Shaping a minibinder against a bacterial pyrophosphatase

An arginine, with a long nonpolar stalk and a positive tip, projects from a helix at the site considered here. It belongs to a bacterial pyrophosphatase, the target of a 65-residue minibinder. All structures and outcomes below are computed, and none is measured.

The target sequence is: MTTRYRGVLFDLDGTLVDSLDLILSSYRHTMRKHLGRVPPDEEWMHTMGRPLRVQLESFADSPEQLEAMFQTYIQHNQAHHDRLIRLFPGMREVLSTLHRAGYRLGVVTSKIRDNALRELRTSGLEGMFDGLVSANDVERPKPDAEPVERALRSLDLPAADVLLVGDSLYDLQAGRAAGVHTAAALWGPSDHDRLAAGEPDYWLRDIDELLELLCVEPEEGRG

The starting binder is: MFKMKNLKEVEKFEKFFKKNFPEYYKYLKPEFDKVKKALKEGSKDVKKAIDSFENVYFELFDYSL

A model of the two together, with the target as the first chain:
């Protein structure tokens, strides 16, 4: 059983952590409070991947209402975070299996460090990663190479030995810019055509396919 | 966390940001302007301007997915 990779880098939201219920709950709460009705979820989901303020612009009638909606959204989001954040199915087992197989594991996220650590803790992934690169650690975010290059230093691995798994075009572009092979996570919110623009080296329909790609057999216990 | 040491570095970062994140740039342009003004004037307020920039920047990215 042989693979070229010795490390795996992951994005957080949309790759490891499923935050969709939290996002939709926050959206619905905000629209109910400020509009008196909740437009179909599809109207919000269509705008995902954009900054929250930009998403809200389509719904707000004024800058004052935009700011009020923003505050309502983040208050609800923070209040319900721990209850609604979920790890994607099978993720803990796959990460544990890779760790036992000797892989170095890291996270590269655009979230601030405190919020990234909260998500990892809430999801039961505390202590699973050898490195975390958050928004606080870089001057240039994804799609720039800097976050991935910093993560490579944290893992003490050359780019050729690392696979980056991500659910957004920015992940794929950052990995490519850093000389790291990339795998597109199809279980995240981005559609196939958007991810294809990033020219990923691999496509994953679910996280178990990562084990197949890396030639690692599931071990001990249920998957 | 941003190391916006001088005007040239800030302008370089601003060009990168405008190109790659035009929708985010809409909200960060006033903050870039404040940092550039403080640097041009040699102001004691450079740290304040950078702190303000960081607050807006992190807010935009923390809630974008």
């Amino acid at each position: 059983m042989t693979t070229r990779y010795r490390g795996v880098l992951f994005d957080l939201d949309g790759t490891l952590v499923d935050s969709l219920d939290l996002i939709l709950s926050s959206y619905r709460h905000t629209m109910r409070k400020h509009l008196g009705r909740v437009p179909p979820d599809e109207e919000w989901m269509h705008t995902m991947g954009r900054p929250l303020r930009v998403q809200l612009e389509s719904f707000a009638d004024s800058p004052e209402q935009l700011e009020a909606m923003f505050q309502t959204y983040i208050q609800h989001n923070q209040a319900h975070h721990d209850r609604l954040i979920r790890l994607f199915p099978g993720m803990r087992e796959v990460l544990s299996t890779l760790h036992r197989a000797g892989y170095r594991l890291g996270v590269v996220t655009s979230k601030i460090r405190d919020n990234a650590l909260r998500e990892l803790r809430t999801s039961g992934l505390e202590g699973m990663f050898d490195g975390l690169v958050s928004a606080n650690d870089v001057e240039r975010p994804k799609p720039d190479a800097e976050p991935v290059e910093r993560a490579l230093r944290s893992l003490d691995l050359p780019a050729a030995d690392v696979l980056l798994v991500g659910d957004s075009l920015y992940d794929l572009q950052a990995g490519r810019a850093a000389g790291v092979h990339t795998a597109a996570a199809l279980w995240g919110p981005s559609d196939h055509d958007r991810l294809a623009a990033g020219e990923p080296d691999y496509w994953l329909r679910d996280i178990d396919e990562l084990l197949e790609l890396l030639c690692v057999e599931p071990e001990e216990g249920r998957g | 966390m941003f190391k916006m040491k001088n005007l040239k570095e800030v302008e370089k970062f601003e060009k990168f940001f405008k190109k790659n994140f035009p929708e985010y740039y809409k909200y960060l342009k006033p903050e870039f302007d404040k940092v550039k003004k403080a640097l041009k004037e040699g102001s004691k307020d450079v740290k304040k301007a950078i702190d303000s920039f960081e607050n807006v920047y992190f807010e935009l990215f923390d809630y974008s997915l």

The binder's first helix lies against the target's loop around Pro141, its second faces the target's Pro51 to Glu57, including that arginine, Arg53, and its third reaches the target's Ile112 and Ile74. Every substitution is in the binder. Each mutant is made from and compared with the baseline, the best design so far.

The first mutant combines Tyr27Phe, Glu59Met and Tyr63Glu, and the predicted call is little change in binding. The pose shifts. In the second helix, Phe27 keeps contact with the target's Arg53 but cannot hydrogen bond to its Glu57. In the third, Met59 trades a salt bridge to Arg53 for packing on the target's Ile74, while Glu63 leaves that residue for the like charges of the target's Asp11 and Asp167. Gains may offset losses. The baseline stays.

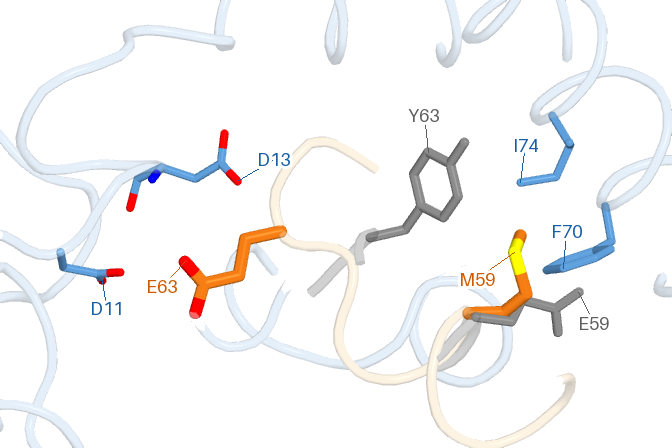
Tyr63Glu and Glu59Met with the target's Asp11, Asp13, Phe70 and Ile74, the old binder laid onto the new pose (old side chains gray, new ones orange, target residues blue). Only one of the repeated predictions is pictured each time, with dashes for its possible hydrogen bonds; the discussion ignores those that don't recur across predictions.

After Tyr27Arg and Tyr57Phe, predicted binding deteriorates sharply. No reliable pose emerges, so the new contacts are unknown. The binder's Tyr57 only grazed the target's Pro141, whereas Tyr27 rested on the target's Arg53. Placing one positive charge beside another is a plausible cause, and the mutant is dropped.

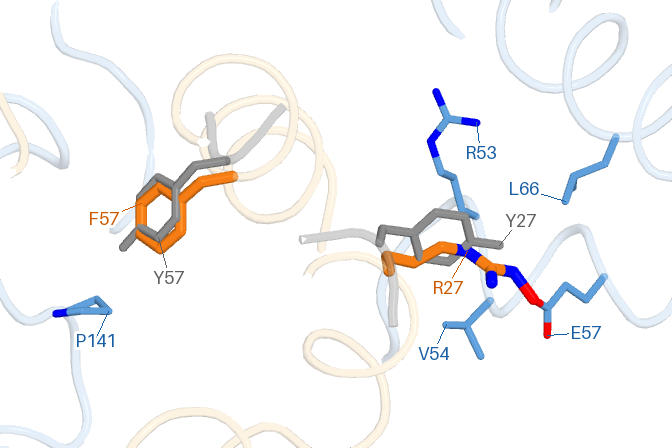
Tyr27Arg and Tyr57Phe with the target's Arg53, Val54, Glu57 and Pro141.

Per the model, Phe16Tyr with Phe21Asp probably impairs recognition of the target. Phe16, in the first helix, covered the target's Arg140, Pro141 and Asp144; Tyr16 instead lies by its Pro143 and Tyr170 and hydrogen bonds to its Gln173. In the following binder loop, Asp21 leaves the prolines, hydrogen bonds to Tyr170 and forms a salt bridge with the target's Arg194. These polar gains apparently fail to repay the lost nonpolar packing, and neither substitution is kept.

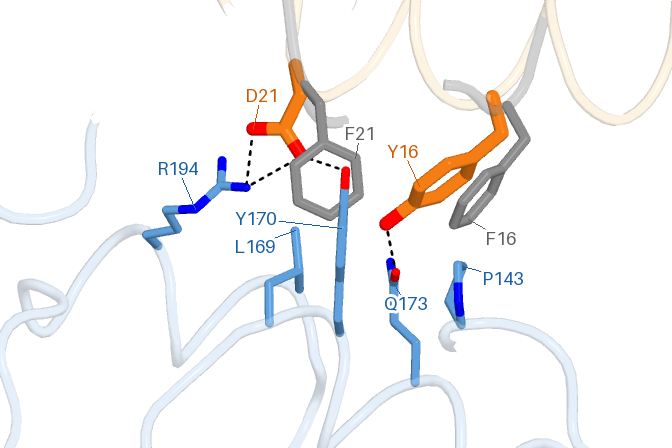
Phe16Tyr and Phe21Asp with the target's Pro143, Tyr170, Gln173 and Arg194, the old binder laid onto the new pose.

What Tyr57Phe and Leu65Phe do to predicted binding is reduce it. Phe57 settles onto the target's Pro141. At the binder's tail, Leu65 touched the target's Asp13 and Met48, and Phe65 spreads across its Gly14, Ser19, Ile23, Met48 and Pro189. However, the binder's Phe61 loses Pro141, and its Tyr63 loses a backbone hydrogen bond to the target's Leu52. The larger ring may displace its neighbors, and the baseline stands.

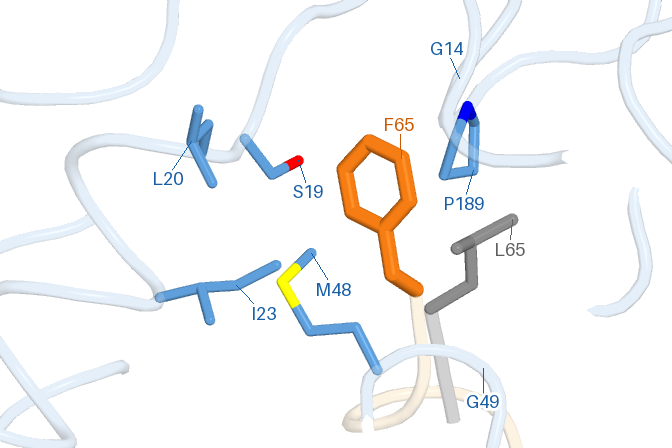
Leu65Phe with the target's Gly14, Ser19, Ile23, Met48 and Pro189.

For the mutant with Phe21Leu and Phe58Tyr, predicted affinity rises. Leu21 gives up the target's Pro141 but keeps its Pro143 and Tyr170, a nonpolar patch that suits leucine. In the third helix, Tyr58 retains the target's Ile112 and Ala135 and loses its Asn136. The binder's Phe61 gains the target's Ser110, but the contacts do not clearly explain the improvement. Both substitutions enter the baseline.

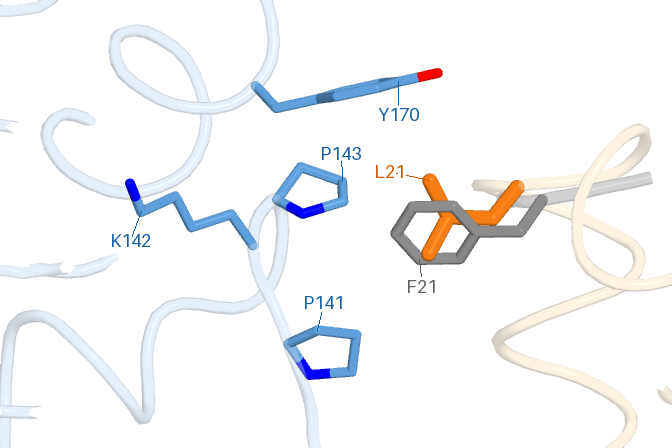
Phe21Leu with the target's Pro141, Lys142, Pro143 and Tyr170.

Next come Phe2Ile and Asp62Gln, and the predicted call is enhanced binding. Binder position 2, in the opening loop, only brushes the target before and after. In the third helix, Gln62 preserves the aspartate's hydrogen bonds with the target's Lys111, Ile112 and Asn115, and adds packing on Lys111. Its longer side chain may fit more closely, though the two effects are not separated. Both are carried forward.

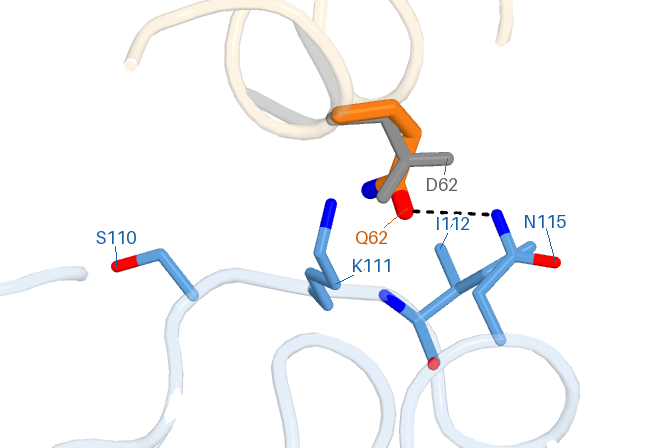
Asp62Gln with the target's Ser110, Lys111, Ile112 and Asn115.

With Met1Gly, Leu60Glu and Phe61Leu, modelled binding improves. Gly1 replaces packing on the target's Asp137 with a backbone hydrogen bond to its Asn136. Leu60 hardly reached the target's Pro51, but Glu60 packs there, accepts hydrogen bonds from the backbone of the target's Leu52 and Arg53, and takes over the Arg53 salt bridge from the binder's Glu59. A carboxylate suits such exposed amides at the start of a helix. Leu61 releases the target's Ser110 and keeps its Pro141. All three join the baseline, with no way to credit one alone.

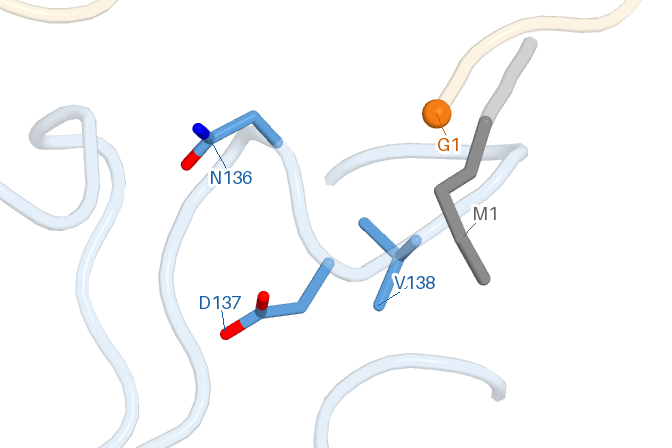
Met1Gly with the target's Asn136, Asp137 and Val138.

According to the model, Gly1Ala with Tyr27Gln probably impairs recognition severely. The binder adopts a different pose. Ala1 loses the bond to the target's Asn136, and Gln27 now bonds there, far from the tyrosine's seat on the target's Arg53, Val54, Glu57 and Leu66. The ring may have helped fix the binder's orientation. The mutant is discarded.

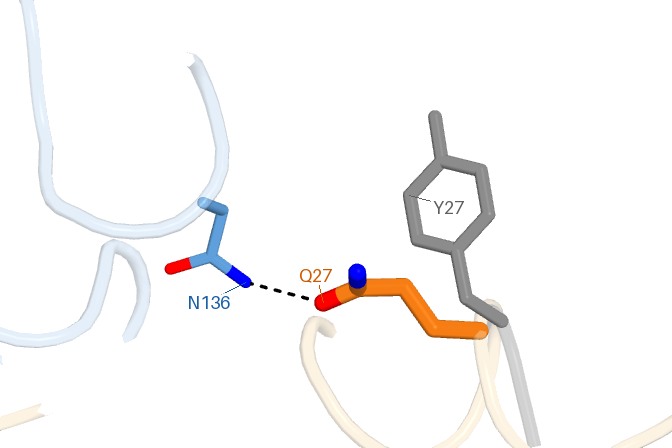
Tyr27Gln with the target's Asn136, the old binder laid onto the new pose.

The effect of Phe17Trp and Tyr27Leu on predicted binding is a large reduction. Trp17, in the first helix, packs on the target's Pro141, which Phe17 only skimmed. Leu27 touches the target's Pro51, Arg53 and Val54 but loses its Glu57 and Leu66. The tryptophan may share the blame, yet arginine, glutamine and leucine at 27 all accompany steep declines while phenylalanine does not, suggesting that an aromatic ring matters. The baseline is unchanged.

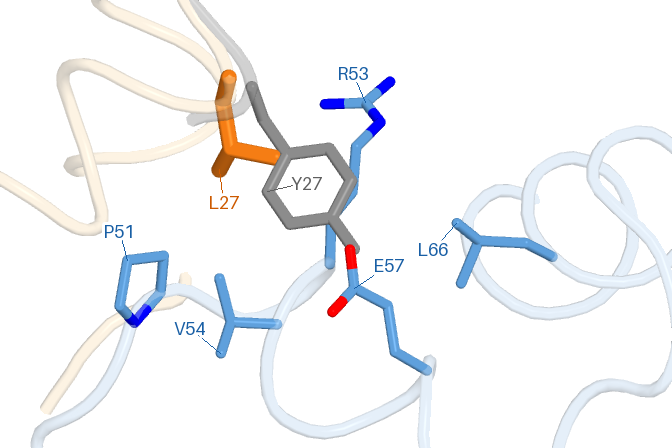
Tyr27Leu with the target's Pro51, Arg53, Val54, Glu57 and Leu66.

For Gly1Met with Glu60Ile, computed affinity stays about level. Met1 keeps the backbone bond to the target's Asn136 and adds another to its Val138. Ile60 forfeits the glutamate's polar contacts, but the binder's Glu59 resumes the salt bridge with the target's Arg53, and the binder's tail gains backbone bonds. This compensation may explain why Glu60 appears replaceable. Neither substitution is adopted.

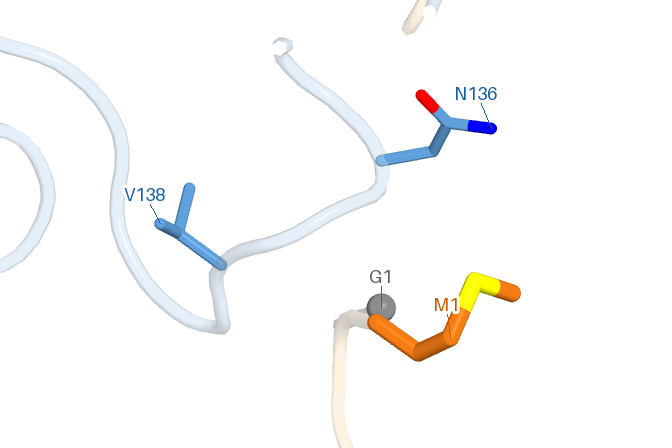
Gly1Met with the target's Asn136 and Val138.

For Asn20Phe with Gln62Asp, the predicted call is no real change in binding. Phe20, ending the first helix, packs on the target's Pro143 as the asparagine did. Asp62 maintains the hydrogen bonds to the target's Ile112 backbone and Asn115, and bonds to its Lys111. Either residue seems to serve at 62, which cautions against crediting the earlier gain to glutamine. The baseline holds.

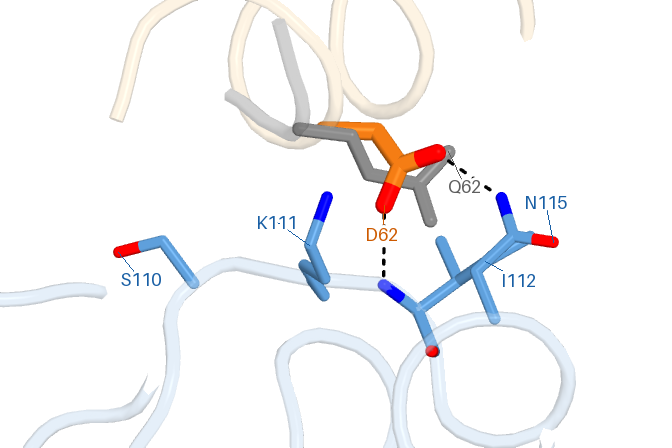
Gln62Asp with the target's Ser110, Lys111, Ile112 and Asn115.

After Glu23Gln and Tyr63Phe, predicted binding remains comparable. Gln23, in the second helix, loses a salt bridge to the target's Arg50 but stays on its Pro51. Phe63 cannot hydrogen bond to the target's Gln78, yet packs on it and still covers the target's Ile74 and Asn77. Neither polar contact seems essential, and the baseline is retained.

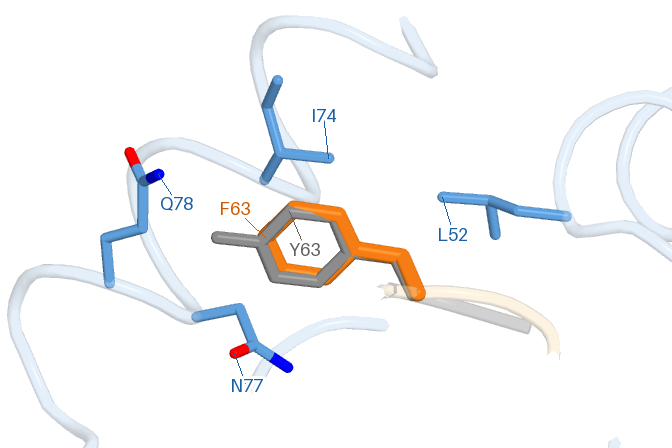
Tyr63Phe with the target's Leu52, Ile74, Asn77 and Gln78.

Per the model, Phe16Leu with Glu60Arg probably damages recognition badly. The complex cannot be placed with confidence. Leucine removes the ring that lay across the target's Arg140 and Pro141, and arginine reverses the charge facing its Arg53. Since neutral isoleucine is tolerated at 60, repulsion is a likelier cause than the missing salt bridge, although Leu16 could also be responsible. Both are set aside.

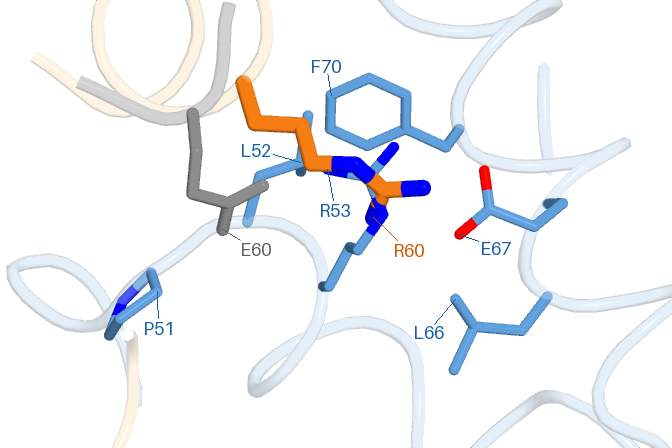
Glu60Arg with the target's Pro51, Leu52, Arg53 and Leu66, the mutant laid onto the baseline's pose.

What Gly1Met and Tyr58Phe do to predicted binding is essentially nothing. The backbone bond of binder residue 1 moves from the target's Asn136 to its Val138. Phe58 covers the target's Ile112, Ala135 and Asn136 just as the tyrosine does, so the hydroxyl appears unnecessary. The baseline keeps Gly1 and Tyr58.

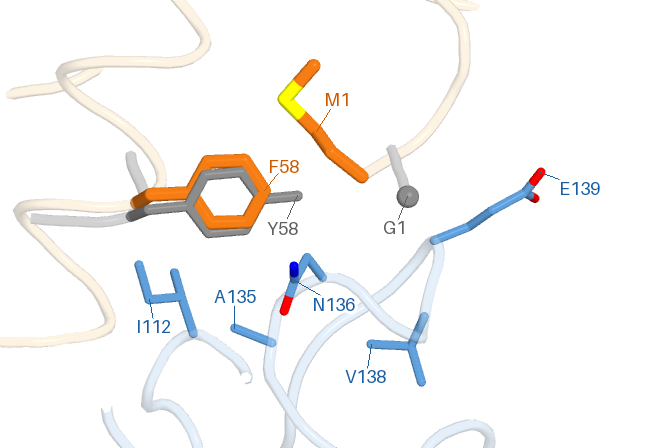
Tyr58Phe and Gly1Met with the target's Ile112, Ala135, Asn136, Val138 and Glu139.

For the mutant with Leu61Glu and Tyr63Trp, expected affinity falls. Glu61 abandons the target's Pro141 to hydrogen bond with its Ser110. Trp63 extends to the target's Leu52 but loses the hydrogen bond to its Gln78, and the binder's Gln62 loses its bond to the target's Ile112 backbone. A charge in a nonpolar position, or crowding by the larger ring, could be the cause. The mutant is not kept.

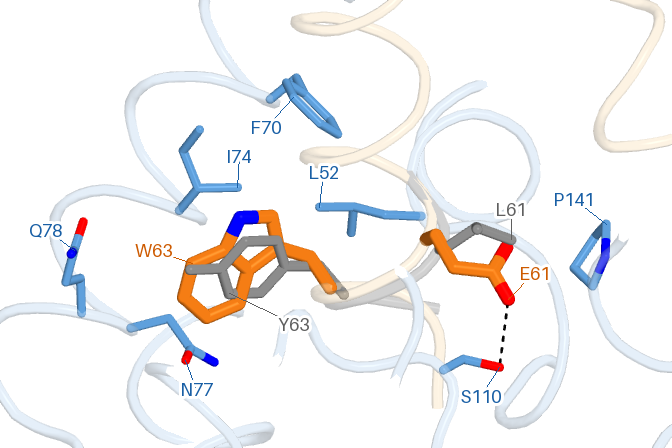
Tyr63Trp and Leu61Glu with the target's Leu52, Ile74, Asn77, Gln78, Ser110 and Pro141.

With Ile2Phe and Gln62Ser, the predicted call is reduced binding. Phe2 barely reaches the target, much like isoleucine. Ser62 hydrogen bonds with the target's Lys111 and Ile112 but loses the packing there and the bond to its Asn115, which aspartate and glutamine both make. Serine may be too short, though position 2 cannot be excluded. The baseline remains.

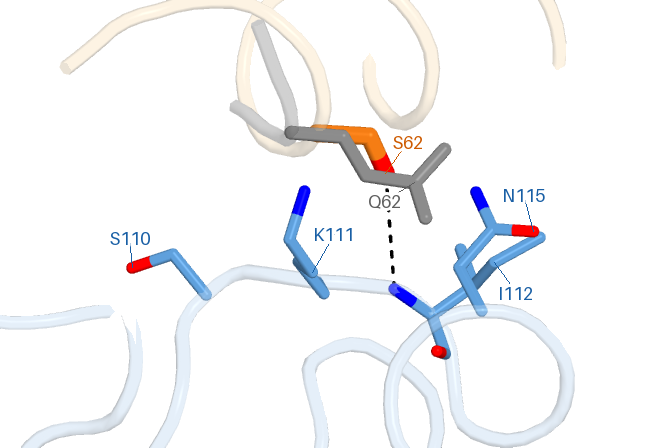
Gln62Ser with the target's Ser110, Lys111, Ile112 and Asn115.

The best design carries Met1Gly, Phe2Ile, Phe21Leu, Phe58Tyr, Leu60Glu, Phe61Leu and Asp62Gln. Its interface is modelled with confidence, and it is predicted to bind far better than the starting binder.

Its sequence is: GIKMKNLKEVEKFEKFFKKNLPEYYKYLKPEFDKVKKALKEGSKDVKKAIDSFENVYYEELQYSL

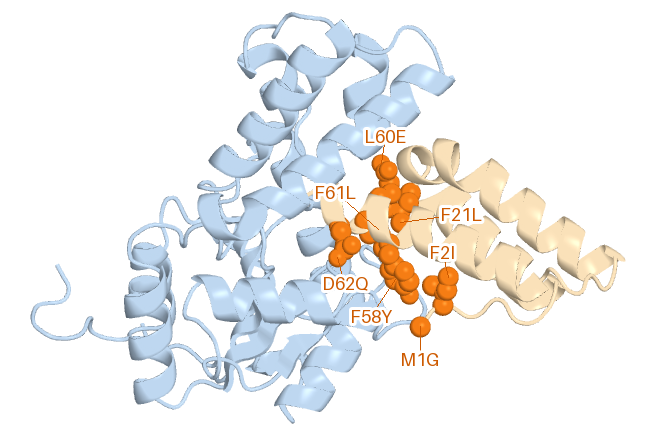
The whole final complex, with the target pale blue, the binder pale orange and side chains that differ from the start as orange spheres.

Because substitutions come in groups, each preference is an inference. The predictions favor an aromatic ring at binder position 27, against the target's Arg53 and Val54, and an acid at 59 or 60 to pair with Arg53. They favor nonpolar cover for the target's Pro141 and Pro143, supplied by the binder's Phe16, Leu21 and Leu61. Binder positions 58 and 63 accept phenylalanine or tyrosine, facing the target's Ile112 and Ile74 respectively, and 62 suits glutamine or aspartate, which reach both the target's Ile112 backbone and its Asn115.

The predictions argue against arginine near the target's Arg53, a nonaromatic residue at binder position 27, acids at 21 or 61, and serine at 62. Extra bulk at 17, 63 or 65 also warrants caution, since in these models a side chain can gain contacts while its neighbors lose theirs.